User: A lone phenylalanine is the only aromatic residue at this site on the target, protein GrpE. How do mutations in an antibody Fv change the fit around it?

Target: MTDKYYRAEAEMANMTKRMKKEQEQILKYQGQDLIKEILPSLDNLNRALEIEVDDEASVQLKKGVEMVASGVENALKNHHVEKIASLGEKFDPTKHQAVQSVPVEDGQEADTIVQVFQDGYMLKDRVLRPAMVVVAQ

Starting Fv: VH: QVQLVQSGAEVAKPGTSVKLSCKASGYSFDKREFQWVKQRPGQGLEWIGTIDPGKDTTGYAQKFQGKATLTADKSSKTVYMHLSSLASEDSAVYYCARTNAKPMRSAAYWGQGTSVTVSS VL: DIVMTQSHLSMSTSLGDPVSITCKASQDVLMAVAWYQQKPGQSPRRLIYSSFIRDIGVPDRFTGSGAGTDFTFTISSVQAEDLAVYYCQQVNSGTLTFGGGTKLEIK

This is the structural model for those sequences.
Amino acid sequence: MTDKYYRAEAEMANMTKRMKKEQEQILKYQGQDLIKEILPSLDNLNRALEIEVDDEASVQLKKGVEMVASGVENALKNHHVEKIASLGEKFDPTKHQAVQSVPVEDGQEADTIVQVFQDGYMLKDRVLRPAMVVVAQ
Amino acid sequence: QVQLVQSGAEVAKPGTSVKLSCKASGYSFDKREFQWVKQRPGQGLEWIGTIDPGKDTTGYAQKFQGKATLTADKSSKTVYMHLSSLASEDSAVYYCARTNAKPMRSAAYWGQGTSVTVSS
Amino acid sequence: DIVMTQSHLSMSTSLGDPVSITCKASQDVLMAVAWYQQKPGQSPRRLIYSSFIRDIGVPDRFTGSGAGTDFTFTISSVQAEDLAVYYCQQVNSGTLTFGGGTKLEIK
């Protein structure tokens, strides 16, 4: 009777400890699915900013799009979602995906990222998606 | 807006040469790569070569080494292709094309094409 | 030079039907493939770059996929204005080679 009570109490304590650890992981990465669904729209904003324009109205509209894109990036940063460092960095297959290579130029080291095609993002220490990059090889 | 305006049609005798031009308007002449593409009547696209006026570099398909020479003039925003030792197989439409900022090297903008006819 | 092979010189389809055009590279080109449309009497127009990214203004019925050596271009519902020759081009090396082209015929 006493032994059965202490065994049940130990089992409940172990269950509680596991549940608290699981809850901490859920909270740590909460919102990652929503963030992953927002990133393509942010990509489209950044692609719109790459359009070459020369008239006053288009320049003003482009500035407005830039403000929206910056606002989204700031909100992401406030929630611990940051861009993966890419341009000028050494290629790291855990963070970057090479989508194109170009020949190494004089004075340039091999496996250096020379262009960022699409930004990658981390949520805290987790890669949400790799950056898509052009690598010198 | 970016426009590529190519020089007019050429008729040439075998064994001579011709120089085609492609004038770029808009932004970023020095910051973009241009390519030249051959298309014979009823046939597909053939890449001739590339030129980067900002880096002052060129590259050529093996088939066109010694046949085509690419140059650029930054002040007039014009790229040129010189075709030497013309033969009947050089009769084609020649396009110039340019990249946009991303991605590198594929052609976002195309000229209207220049017809070259080699006849005796 | 990297060889890009489009196995079909022409393909015939009905309006509203899907069509897929394939392109094979002789070696790994990562995702560095573009797709061009050329209508009769016109200059080529890029539709897809980096294997799957549509240019701005390209209808979403045009899609691309593939990596490495095998690439596919798909029109989900063919329209009359899609009558053209379609070319792939690899841009992953020092040379930029085109496939031989696939003519889309509607009937």

Advisor: Every gain, loss or lack of change described here is a computational estimate, as is every structure, and none is measured. Binder residues carry HC for heavy chain or LC for light chain, while unprefixed residues belong to the target. Numbering is sequential along each chain.

At the start, LC CDR1 forms backbone hydrogen bonds with V99, and LC CDR2 rests against the phenylalanine, F117, along with M132, R47 and I51. HC R32 and HC R98 form salt bridges with E52.

User: What does the first trial, HC D56G, do?

Advisor: It is expected to leave affinity about the same. Neither aspartate nor glycine at this CDR2 position keeps a contact with the target. The starting design remains the running best.

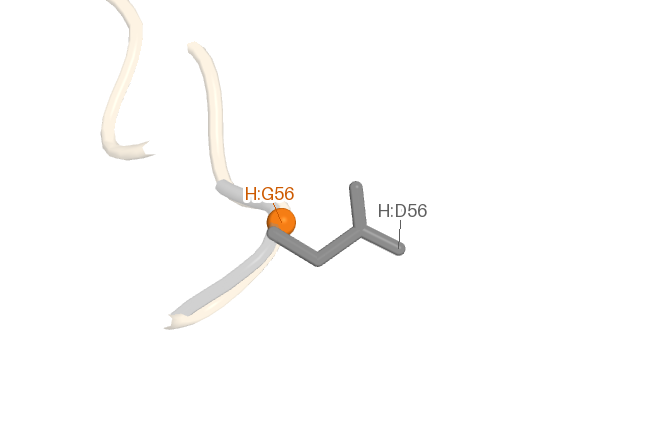
HC D56G appears with the old binder laid onto the new pose and no target residue near enough to draw; close-ups show old side chains in gray, new ones in orange and target residues in blue. The close-ups each come from a single predicted structure, whose polar contacts are dashed; the description keeps to bonds found in a majority of the models.

User: What about HC M104L with LC N92Q?

Advisor: This pair is expected to enhance affinity. In CDR3, HC M104 only grazes Q100 and Q115, whereas leucine settles against F117. LC Q92 keeps the hydrogen bond to the backbone of S101 and adds another to that residue. Either the nonpolar packing or the extra bond could explain the gain, and both mutations enter the running best.

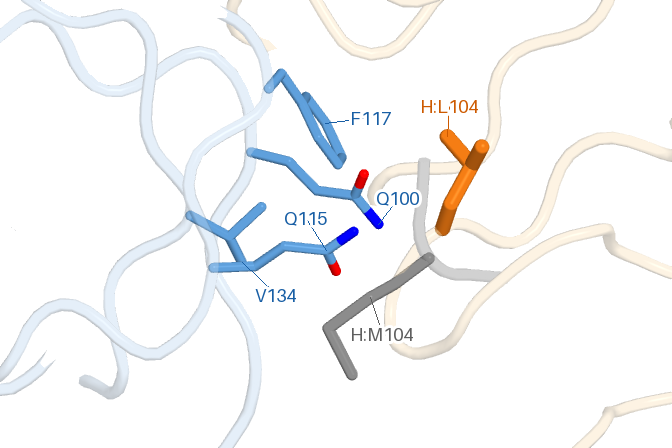
HC M104L is shown with target Q100, Q115, F117 and V134.

User: How does HC R32E with LC V29S fare?

Advisor: A large reduction in affinity is expected, and the variant cannot be placed reliably on the target. Glutamate at HC 32 puts a negative charge where arginine pairs with E52, so repulsion is plausible. LC V29 only brushes V99, but serine might unsettle its CDR1 loop. The two effects cannot be separated.

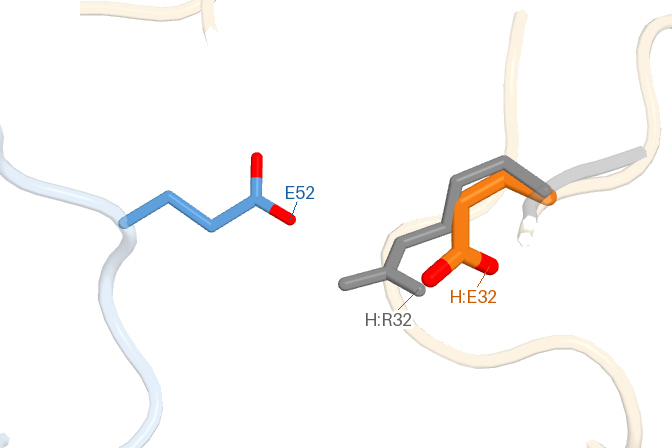
HC R32E is laid onto the earlier design's pose beside target E52.

User: And HC R98K with LC I56L?

Advisor: Expected affinity is essentially unchanged, so neither is kept. Lysine in HC CDR3 loses the salt bridge to E52, while leucine in LC CDR2 trades I51 for the helical residues N44, R47 and A48. Other contacts with E52, R47 and Q100 disappear, so gains and losses may cancel.

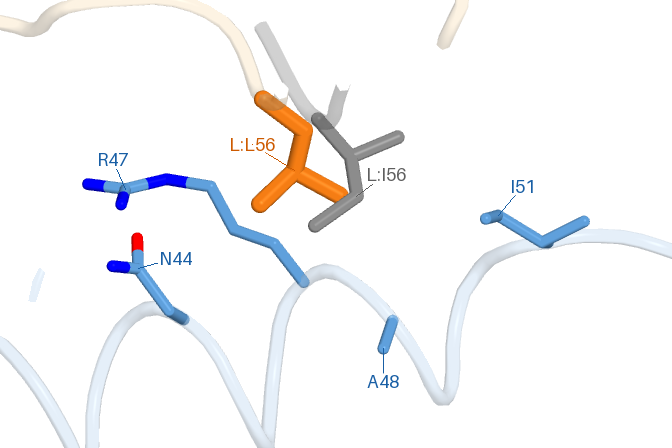
LC I56L is shown with target N44, R47, A48 and I51.

User: What follows from HC Y27W and LC L30K?

Advisor: These CDR1 mutations are expected to reduce affinity. Tryptophan lies against E52, V53 and D54, where tyrosine in the running best only skims the first two. However, LC K30 keeps Q100 and lets go of V99, and LC I56 loses I51. Those nonpolar losses may outweigh the larger ring's contacts.

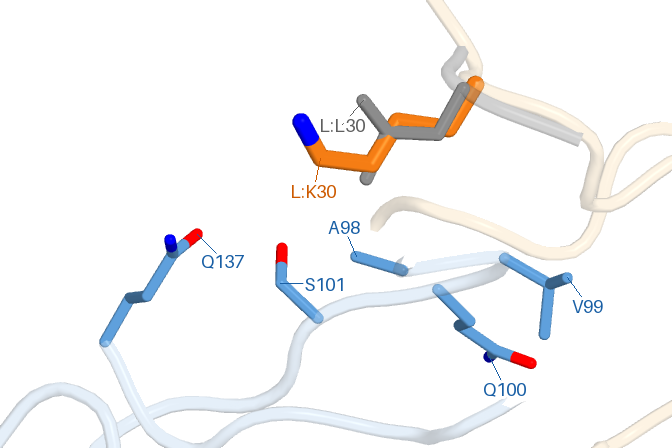
LC L30K appears with target A98, V99, Q100 and S101.

User: What does LC M31R do alone?

Advisor: It is expected to reduce affinity. Arginine preserves the backbone hydrogen bond and packing with V99 but loses methionine's contact with Q97. An uncharged, flexible side chain seems to lie better along this stretch of the target.

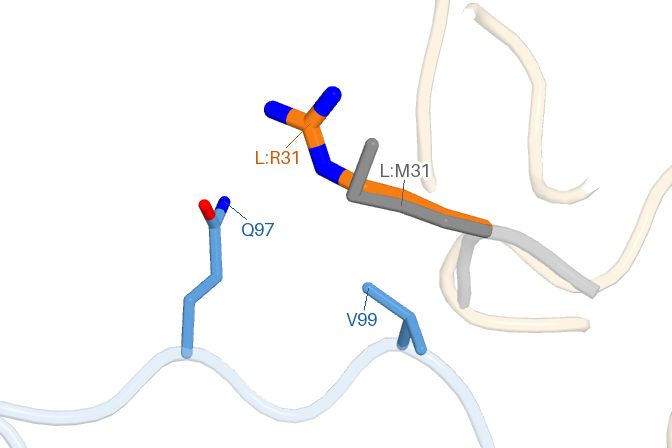
LC M31R is shown beside target Q97 and V99.

User: And its neighbor, LC A32Y?

Advisor: That mutation is expected to reduce affinity sharply. Alanine sits against Q100 while its backbone bonds to that of V99; with tyrosine, no dependable binding arrangement emerges. Paired backbones must approach closely, which probably leaves no room for a bulky ring.

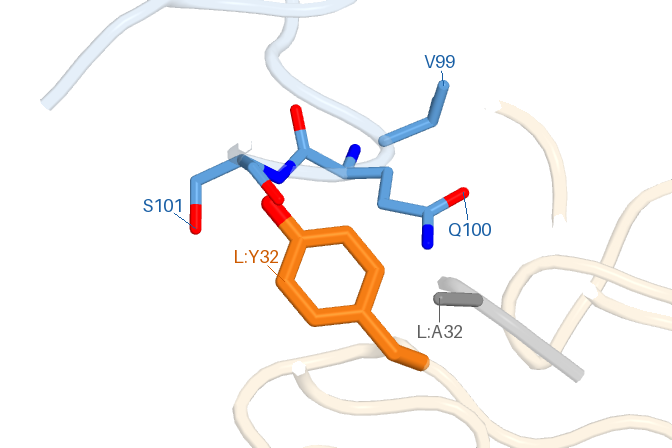
LC A32Y is drawn with target V99, Q100 and S101.

User: How about HC P103T with HC L104I?

Advisor: Reduced affinity is expected from this CDR3 pair. Proline contacts V102, Q115 and V134, whereas threonine gains hydrogen bonds to Q100 and Q115 but leaves both valines. HC I104 still meets F117, and LC V91 loses its backbone bond to Q100. The new polar contacts may not repay the lost nonpolar ones.

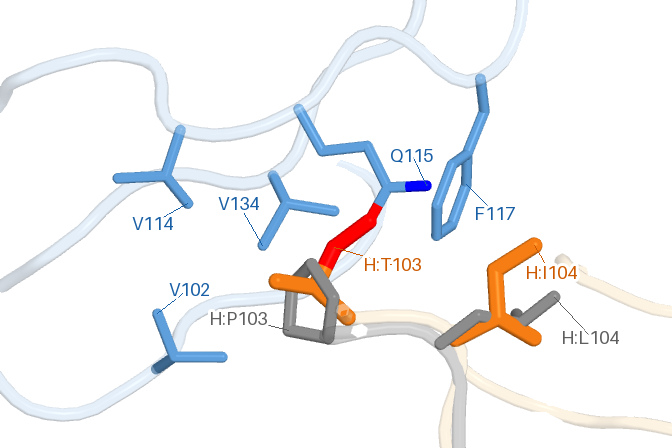
HC P103T and HC L104I appear with target V102, Q115, F117 and V134.

User: What happens with HC A101E and LC M31I?

Advisor: Together they are expected to reduce affinity greatly, and the bound position becomes uncertain. HC A101 scarcely reaches Q115, and glutamate adds both bulk and charge there. Isoleucine at LC 31 branches next to the backbone and might disturb the pairing with V99. Either could be responsible.

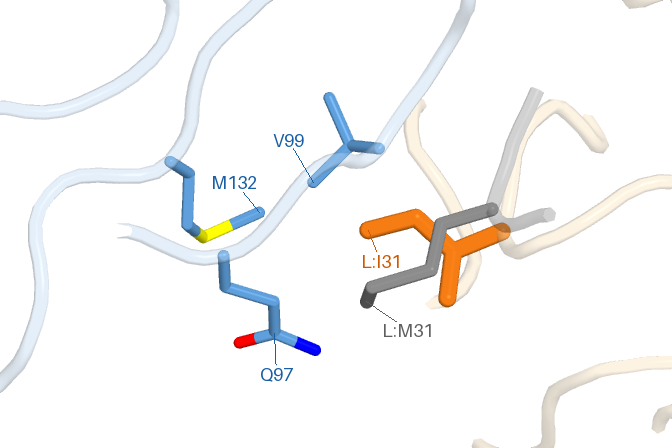
LC M31I is shown with target Q97, V99 and M132.

User: And LC L30F with LC S50N?

Advisor: The combination is expected to reduce affinity. Phenylalanine adds A98 and S101 to leucine's contacts with V99 and Q100, and asparagine in CDR2 meets F117 as serine does. Farther away, HC V2 loses E52 and HC P103 loses V102. The local contacts do not explain the decline, though the Fv may shift as a whole.

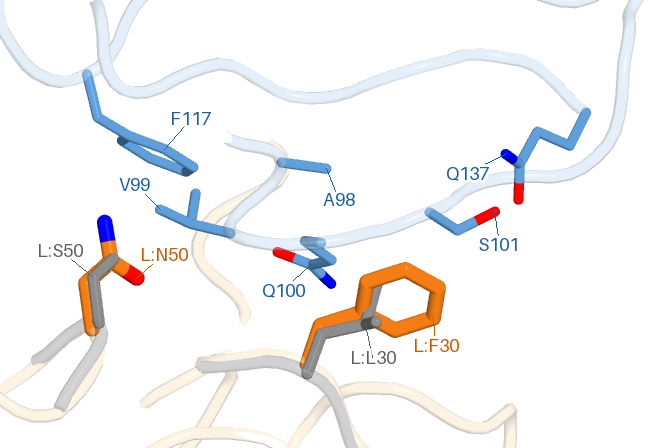
LC L30F and LC S50N appear with target A98, V99, Q100, S101 and F117.

User: What if HC N100L accompanies LC I56L?

Advisor: No appreciable change in affinity is expected, and the running best stands. HC L100 just reaches E50, where asparagine has no lasting contact. LC L56 again exchanges I51 for N44, R47 and A48, while HC P103 loses V102 and LC I53 loses R47. This looks like another even trade.

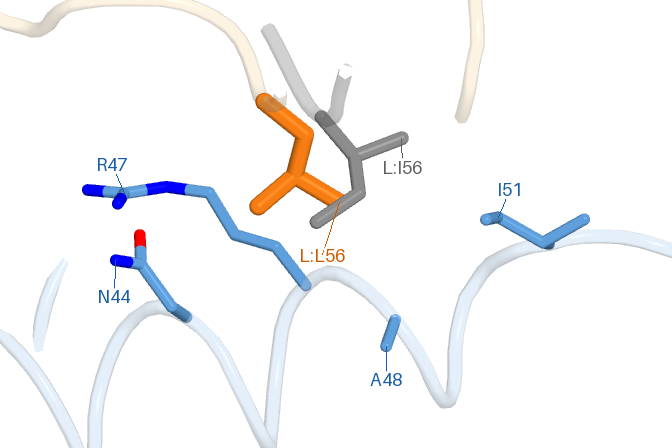
LC I56L is drawn beside target N44, R47, A48 and I51.

User: What comes of LC L30R with LC M31P?

Advisor: They are expected to reduce affinity severely, with no trustworthy placement on the target. The original residues both lie against V99, and LC M31 bonds to its backbone. Proline lacks an amide hydrogen and restricts the backbone, so it may break that pairing, although arginine could also contribute.

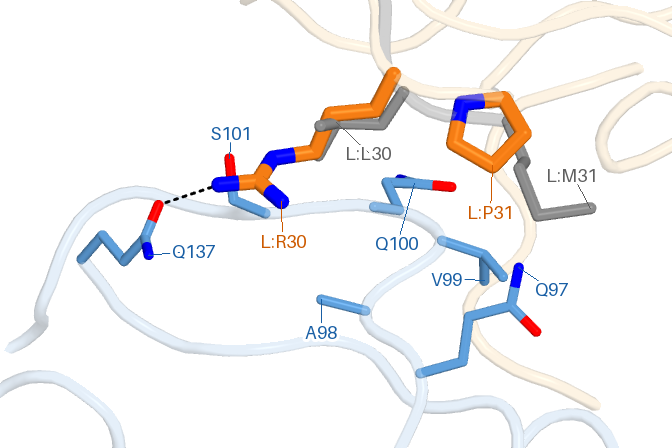
LC L30R and LC M31P are shown with target Q97, A98, V99, Q100 and S101.

User: How does HC P103L do by itself?

Advisor: It is expected to enhance affinity and joins the running best. Leucine keeps Q115, exchanges V102 and V134 for V114, and adds a backbone hydrogen bond to Q100. Replacing proline probably frees the backbone to bond while leucine preserves nonpolar packing. Elsewhere, HC Y27 gains a backbone bond to E52, and the losses include the salt bridge from HC R32, which therefore seems dispensable.

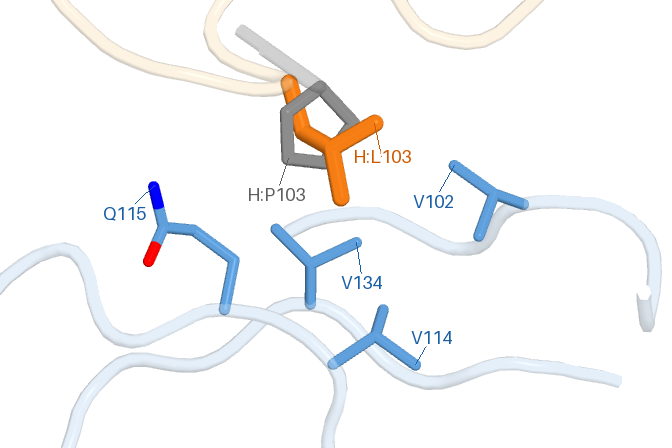
HC P103L appears with target V102, V114, Q115 and V134.

User: What about LC L30I with LC F52L?

Advisor: Enhanced affinity is expected, so both carry forward. LC I30 retains V99, Q100 and S101, and LC L52 retains M132. LC I53 now also reaches M132, while HC K55 loses its salt bridge to E105. A closer fit is possible, but the contacts do not single out either mutation.

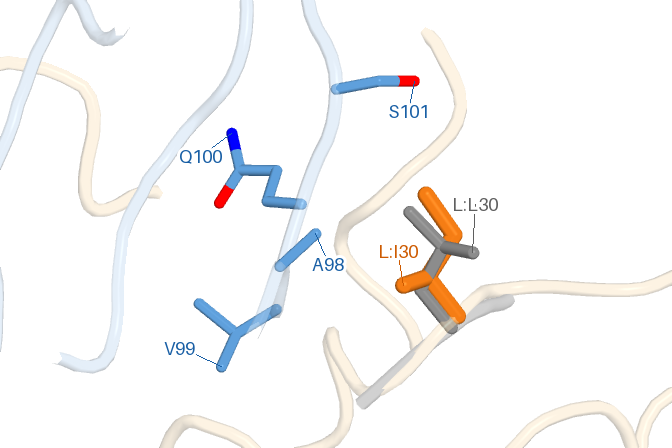
LC L30I is shown with target A98, V99, Q100 and S101.

User: And HC D30N with HC P53L?

Advisor: Affinity is expected to hold roughly steady, and neither is adopted. These CDR1 and CDR2 positions make no persistent contact with the target before or after mutation.

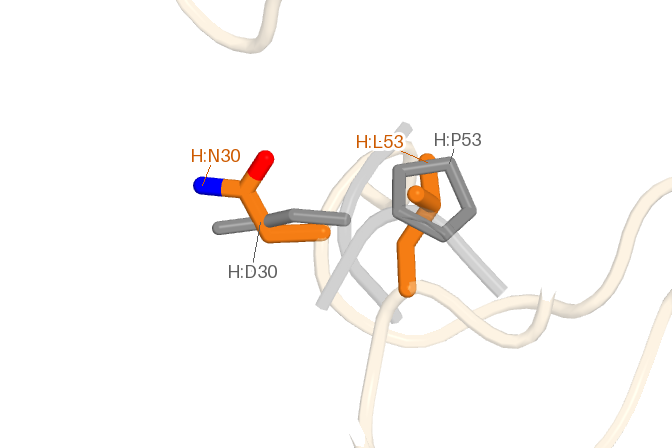
HC D30N and HC P53L appear with no target residue close enough to draw.

User: What do HC L103I and LC I56T do?

Advisor: This pair is expected to reduce affinity steeply. HC I103 keeps V114 and Q115 and adds V134, but loses the backbone bond to Q100. The smaller, polar LC T56 largely withdraws from R47 and A48. Backbone bonds from HC Y27 to E52 and HC K102 to Q115 also vanish, so the cost may be spread across the interface.

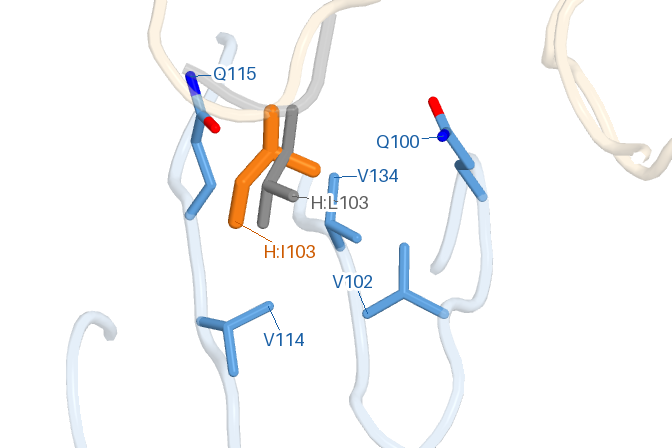
HC L103I is drawn with target Q100, V114, Q115 and V134.

User: How about HC L103R with LC R54L?

Advisor: They are expected to reduce affinity. HC R103 keeps the Q100 bond and the V114 contact and adds a bond to the V114 backbone, but no longer lies against Q115. LC L54 turns a glancing contact with R47 into a backbone hydrogen bond. Lost packing or the cost of burying a charge might outweigh these bonds, but neither mutation is tested alone.

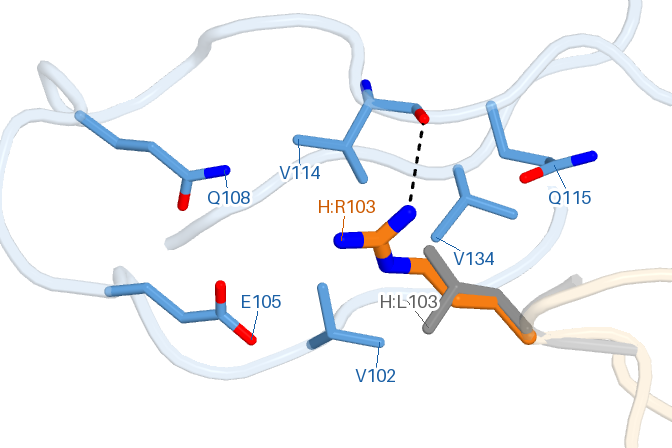
HC L103R is shown with target V102, E105, V114, Q115 and V134.

User: Which design is best overall?

Advisor: It combines HC P103L, HC M104L, LC L30I, LC F52L and LC N92Q, which together are expected to enhance affinity greatly over the start. Its interface is predicted with confidence.

Final Fv: VH: QVQLVQSGAEVAKPGTSVKLSCKASGYSFDKREFQWVKQRPGQGLEWIGTIDPGKDTTGYAQKFQGKATLTADKSSKTVYMHLSSLASEDSAVYYCARTNAKLLRSAAYWGQGTSVTVSS VL: DIVMTQSHLSMSTSLGDPVSITCKASQDVIMAVAWYQQKPGQSPRRLIYSSLIRDIGVPDRFTGSGAGTDFTFTISSVQAEDLAVYYCQQVQSGTLTFGGGTKLEIK

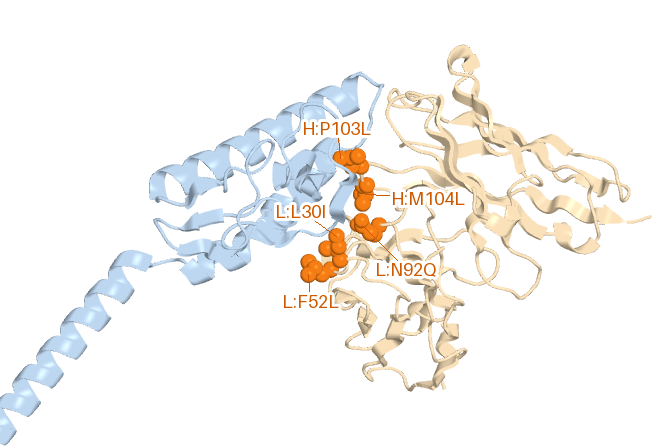
The final complex has the target in pale blue and the binder in pale orange, with side chains that differ from the start as orange spheres.

User: What does this target want from a binder?

Advisor: The predictions favor backbone hydrogen bonds surrounded by moderately sized nonpolar side chains. Along Q97 to S101, that means aliphatic LC I30, flexible LC M31 and small LC A32, with polar LC Q92 bonding to S101. Leucines at HC 103 and HC 104 cover V114, Q115 and F117, while LC L52 and LC I53 meet M132. Isoleucine or leucine suits LC 56 beside the helix, and HC Y27, HC S28 and HC R98 supply polar contacts to E52.

The clearest things to avoid are bulk at LC 32 and arginine at LC 31. With less certainty, since they come in pairs, the predictions also disfavor charged or aromatic residues at LC 30, proline or isoleucine at LC 31, threonine at LC 56, glutamate at HC 32, and beta-branched or positively charged side chains at HC 103.